# Fitting a nanobody to an EF-Tu-like domain

How does a binder cover exposed hydrophobic side chains when charged ones lie right beside them? That was the problem posed by a site on the translation elongation factor EF-Tu-like domain-containing protein from an unclassified Parcubacteria group organism.

Target sequence: MNHQAEFEIQDVFYIEGRGVVVAGKLLSGELKPGMGTEINGKTSGVKSIEVFNRKADALRAGESAGILLSDVKKEDVSRGTILSF

Starting nanobody: QVQLVESGGGLVQAGGSLRLSCTASGRTVSSLAVAWFRQAPGKERDRVSAIEAYGDRTWYHDSVKGRFTISRDNAKNTVYLQMNSLKPEDTAVYYCAAGRYAVSGDEAFYRYWGQGTQVTVSS

Numbering runs sequentially along each chain, without an antibody scheme. All structures and outcomes here were computed, not measured.

The target's strands presented F13, I15 and V21 among charged D11, R18 and E50, while a loop carried F52 and N53. The nanobody's CDR3 loop covered the strands, and its CDR2 loop gathered around target F52. Each round made replacements in the best design so far, called the template.

## Round 1: R57W + V103I

R57W + V103I was strongly disfavored by the calculation. In the template, CDR2's R57 rested on target F52, while CDR3's V103 touched target E50 and shared a backbone hydrogen bond with N53. The variant could not be placed reliably, so its contacts offered no explanation.

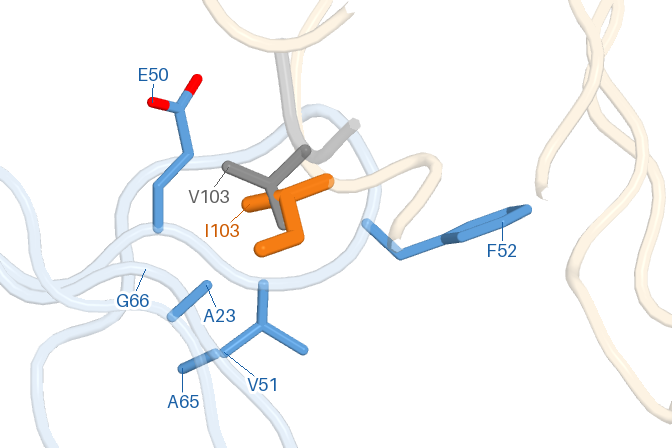
V103I near target E50, V51 and F52, with the old side chain gray, the new one orange and target residues blue. Here and below, any dashes link polar atoms that lie close in one sampled model; the discussion ignores those that don't recur across predictions.

## Round 2: V103L

V103L was expected to make little difference. Leucine kept valine's contacts and also reached target V51, but the extra contact brought no clear benefit, and the template stayed.

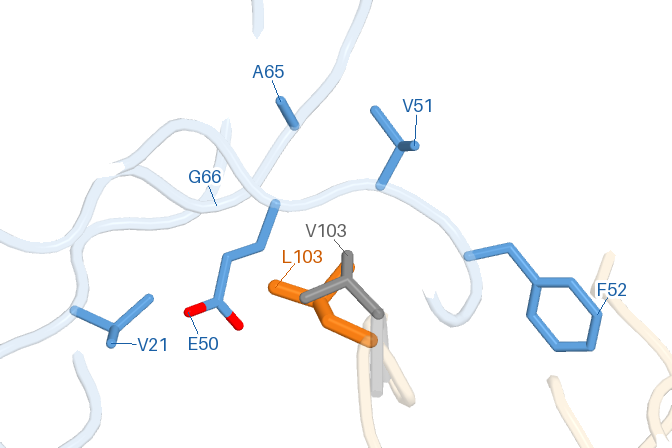
V103L with target E50, V51 and F52.

## Round 3: Y101D + F109W

The Y101D + F109W variant was expected to be a much weaker binder. In CDR3, Y101 had covered target Q10, D11, F13 and A23, and F109 had met F13, I15 and V21. No dependable complex emerged. An acid near target D11 or an oversized ring could each have been responsible.

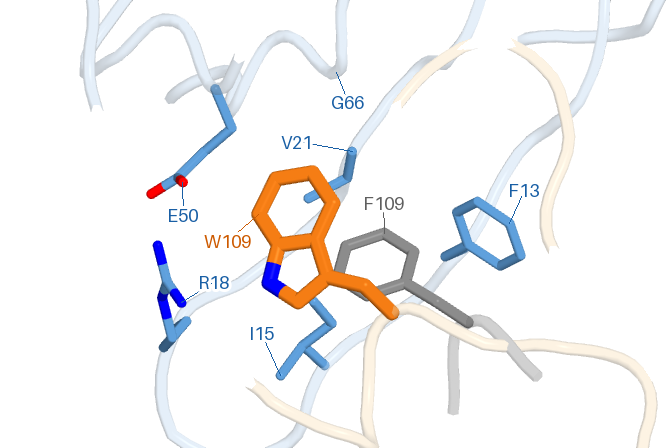
F109W with target F13, I15 and V21.

## Round 4: E52M + S104H

E52M + S104H was expected to hurt badly. CDR2's E52 had lain against target F52, and CDR3's S104 had grazed target E50 and N53. The new arrangement was too uncertain to interpret.

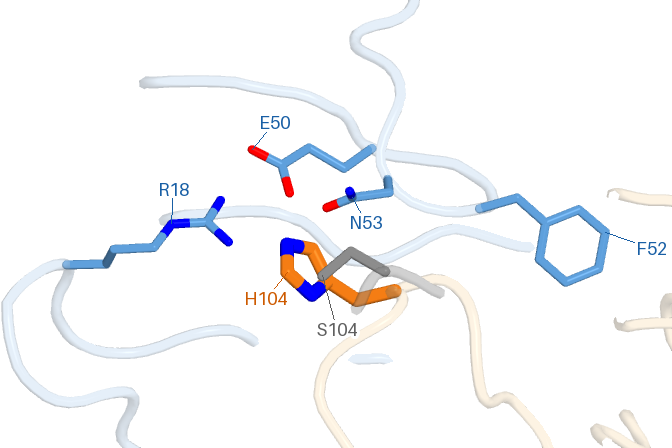
S104H with target R18, E50 and N53.

## Round 5: Y101I

Y101I alone was heavily disfavored, and no trustworthy placement was found. Branched isoleucine probably could not substitute for a flat ring spread across target Q10, D11, F13 and A23.

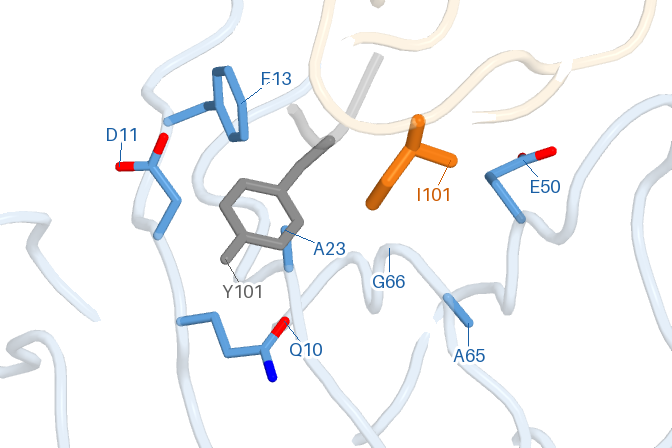
Y101I with target Q10, D11, F13 and A23.

## Round 6: R57F

With R57F, the nanobody was expected to bind far more weakly. Arginine had leaned on target F52, whereas the variant found no convincing fit. Together with round 1, this suggested that position 57 tolerated aromatic rings poorly, despite its aromatic neighbor.

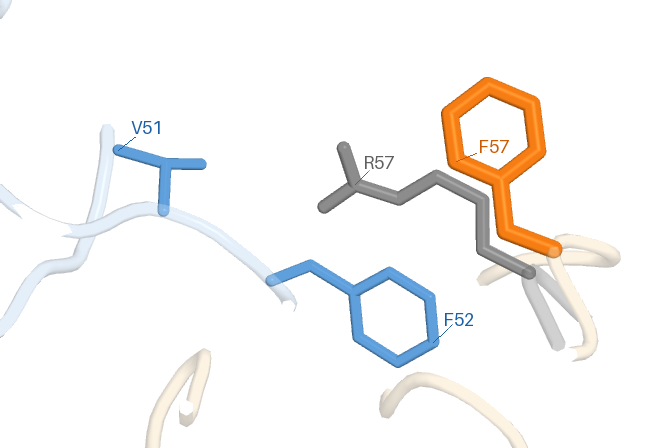
R57F with target V51 and F52.

## Round 7: F109Y

F109Y was favored by the calculation and entered the template. Tyrosine stayed against target F13 and I15 but lost V21 in this model. Its hydroxyl may have suited the patch's polar border, although the contacts did not explain the gain.

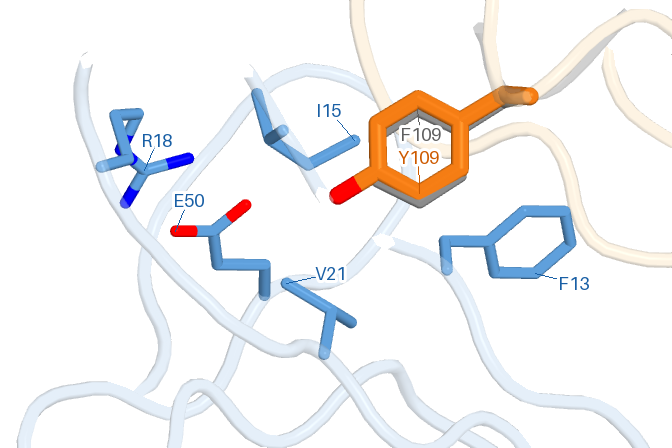
F109Y with target F13, I15, V21 and E50.

## Round 8: I51V + E52D

The CDR2 pair I51V + E52D was expected to hurt. Binder position 51 still only brushed target F52, and the shorter acid still lay against that ring. Binder Y101 even gained a hydrogen bond to target Q10, leaving the decline unexplained.

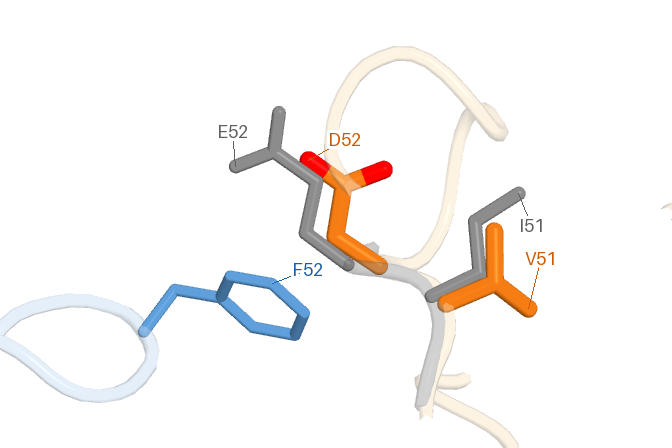
I51V + E52D with target F52.

## Round 9: Y101F + D106Y

Y101F + D106Y was expected to give a stronger binder, and both replacements were carried forward. F101 retained tyrosine's contacts without its hydroxyl. Further along CDR3, aspartate had touched target I15, whereas Y106 also lay against R18 and hydrogen-bonded to it. Broader coverage there or a less polar ring at 101 could have helped.

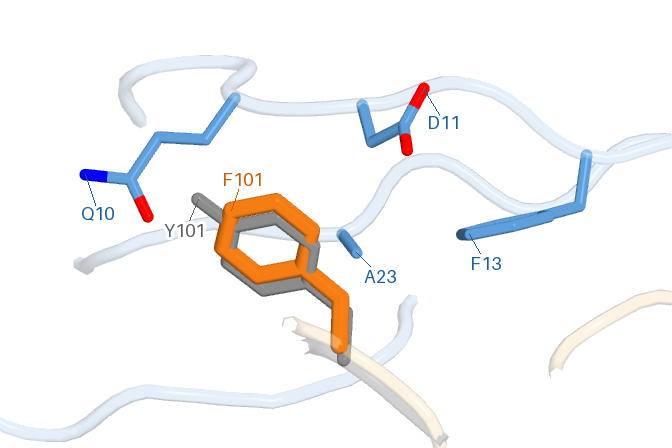
Y101F with target Q10, D11, F13 and A23.

## Round 10: E52N

E52N was sharply disfavored. Asparagine still met target F52, but over in CDR3, R111 lost its hydrogen bond to the target's V12 backbone and its contact with F13. The shorter, neutral side chain may have shifted how the whole nanobody sat.

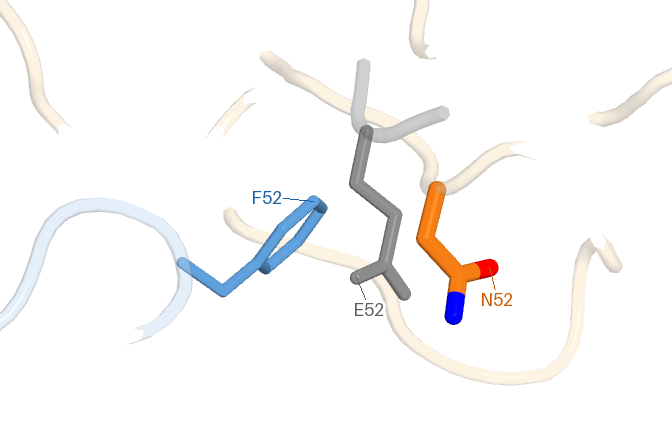
E52N with target F52.

## Round 11: V103L + Y109F

V103L + Y109F left the prediction about level and was not kept. Leucine added contacts with target E50 and V51, and either ring at 109 covered target F13, I15 and V21. Binder R100 gained a hydrogen bond to target Q10, and binder F101 reached target G24. Again, more contacts did not mean a better design.

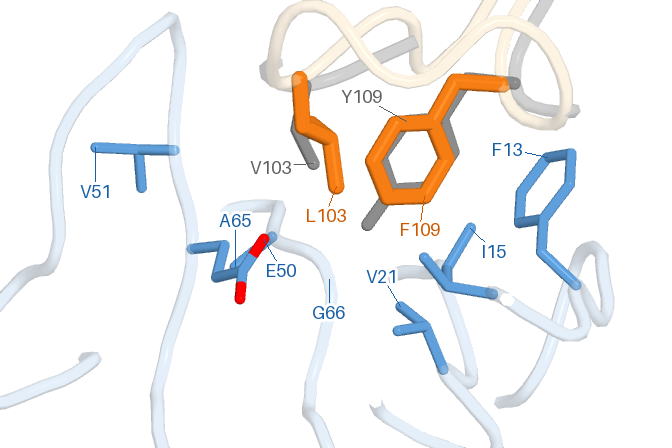
V103L + Y109F with target F13, I15, E50 and V51.

## Round 12: A108M

The CDR3 replacement A108M was expected to weaken binding. Alanine had skimmed target F13, Y14 and I15, while methionine settled against I15. That contact perhaps failed to repay the cost of confining a long, flexible side chain.

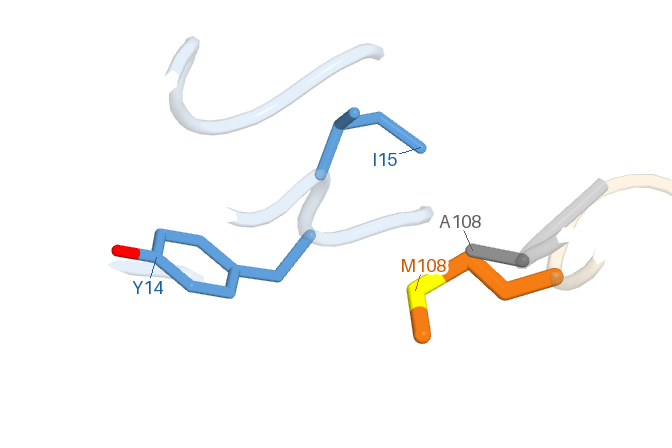
A108M with target Y14 and I15.

## Round 13: F101Y + Y109F

F101Y + Y109F, which restored both starting rings, was expected to hurt greatly. Position 101 lost target F13 and A23, position 109 lost target I15, and binder R111 lost its hydrogen bond to target V12. Because Y109F had been tolerated alongside V103L, the hydroxyl at 101 was the likelier cause, though it was not isolated.

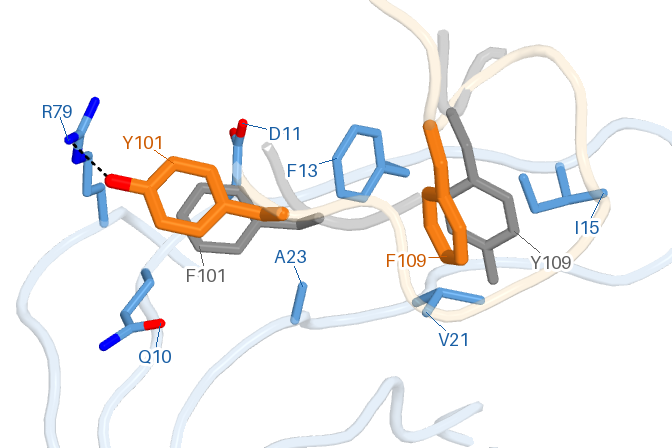
F101Y + Y109F with target F13, I15 and A23.

## Round 14: S104R + R111K

S104R + R111K was disfavored by the calculation. R104 formed a salt bridge with target E50 and met N53, but approached the like-charged R18. K111 preserved the salt bridge to target D11 while losing V12 and F13. Lysine lacks arginine's flat, branched tip, which plausibly allowed those simultaneous interactions.

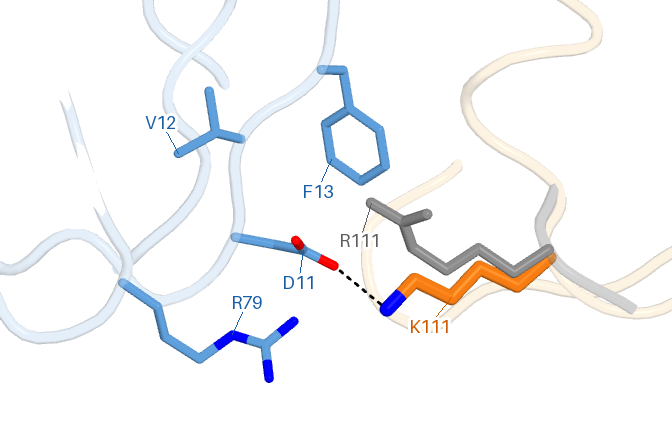
R111K with target D11, V12, F13 and R79.

## Round 15: E52K + S104K

The E52K + S104K design was expected to be a weaker binder. K52 remained against target F52, while K104 formed a salt bridge with target E50 and touched N53 and R54. Reversing the charge at 52, or placing lysine beside target R54, may have outweighed the new bridge.

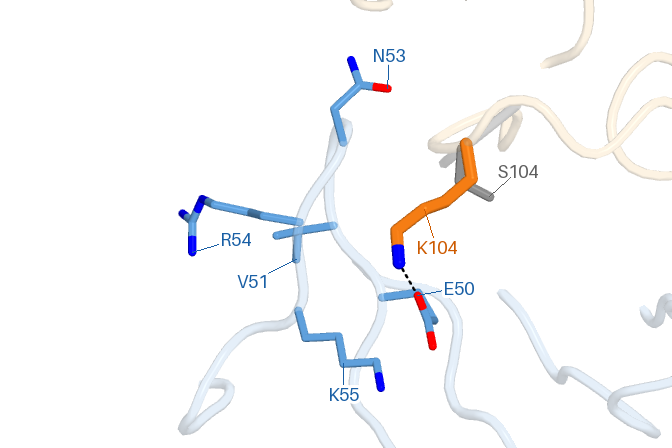
S104K with target E50, N53 and R54.

## Round 16: R57N + V103L

R57N + V103L was expected to help, and both joined the template. Asparagine kept the contact with target F52 while removing a positive charge near target R54. Leucine again reached target E50 and V51.

Elsewhere, binder R100 and Y109 gained hydrogen bonds to target Q10 and E50, respectively. Binder F101 reached target G24, and binder R111 was no longer close to target R79. Since V103L had made little difference earlier, relief of repulsion at 57 was a plausible explanation, but the pair may have cooperated.

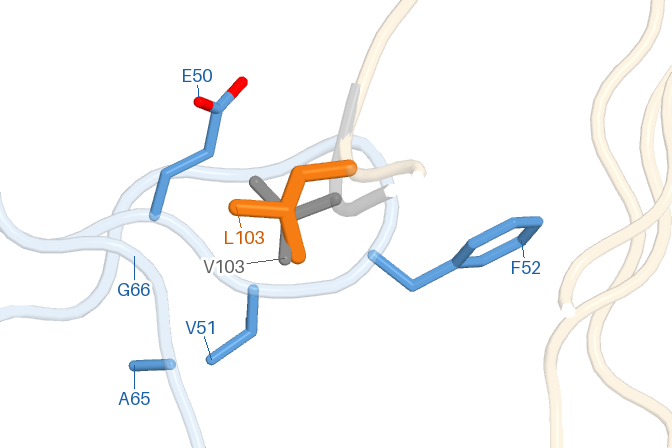
V103L with target E50, V51 and F52.

## Round 17: R100P

R100P in CDR3 was disfavored, so the template stood. Proline removed a like charge near target R79, but gave up the hydrogen bond to Q10 and made no lasting contact itself. Binder Y109 also lost target V21, hinting that proline altered the loop's shape.

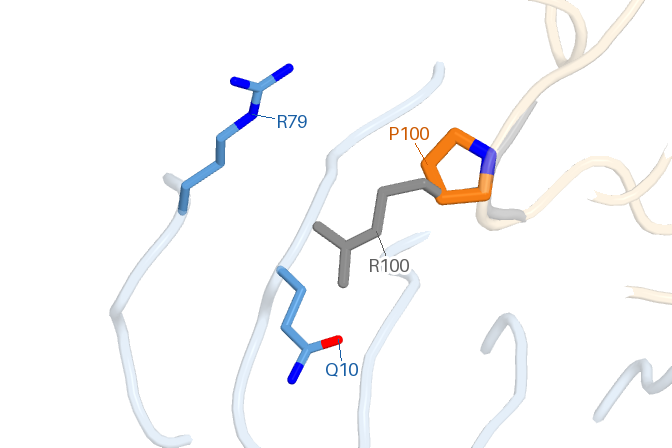
R100P with target Q10 and R79.

## The resulting design: R57N + Y101F + V103L + D106Y + F109Y

The best design came from round 16. Its interface was confidently modelled, and it was expected to be a much stronger binder than the starting nanobody.

Final sequence: QVQLVESGGGLVQAGGSLRLSCTASGRTVSSLAVAWFRQAPGKERDRVSAIEAYGDNTWYHDSVKGRFTISRDNAKNTVYLQMNSLKPEDTAVYYCAAGRFALSGYEAYYRYWGQGTQVTVSS

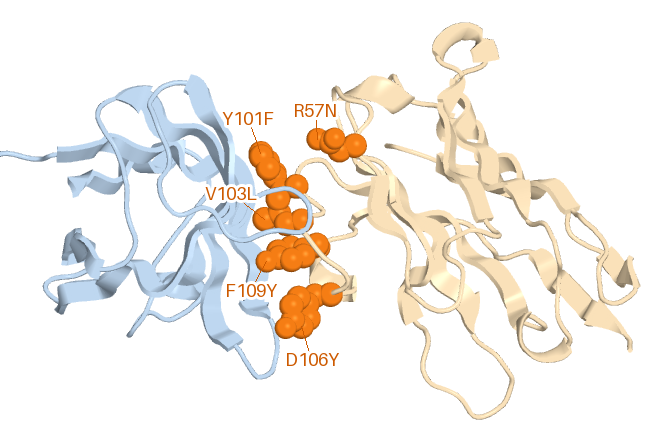
The final complex, with the target pale blue, the binder pale orange and side chains that differ from the start as orange spheres.

## What this target wants

Over the strands, the predictions favored aromatic CDR3 side chains: F101 against target F13 and A23, Y106 against target I15 and R18, and Y109 spanning the hydrophobic patch while hydrogen-bonding to target E50. Arginines at 100 and 111 supplied polar links to target Q10, D11 and the V12 backbone.

At the loop, the favored design surrounded target F52 with binder A50, E52, N57 and W59. Target N53 was held by framework R47 and the backbone of binder position 103, where valine or leucine served.

The predictions argued against a nonaromatic residue at 101, a ring at 57, proline at 100 and methionine at 108. Every design that replaced binder E52 also fell behind. Larger residues at 104 and lysine at 111 appeared only in disfavored pairs, so the case for avoiding them was less certain.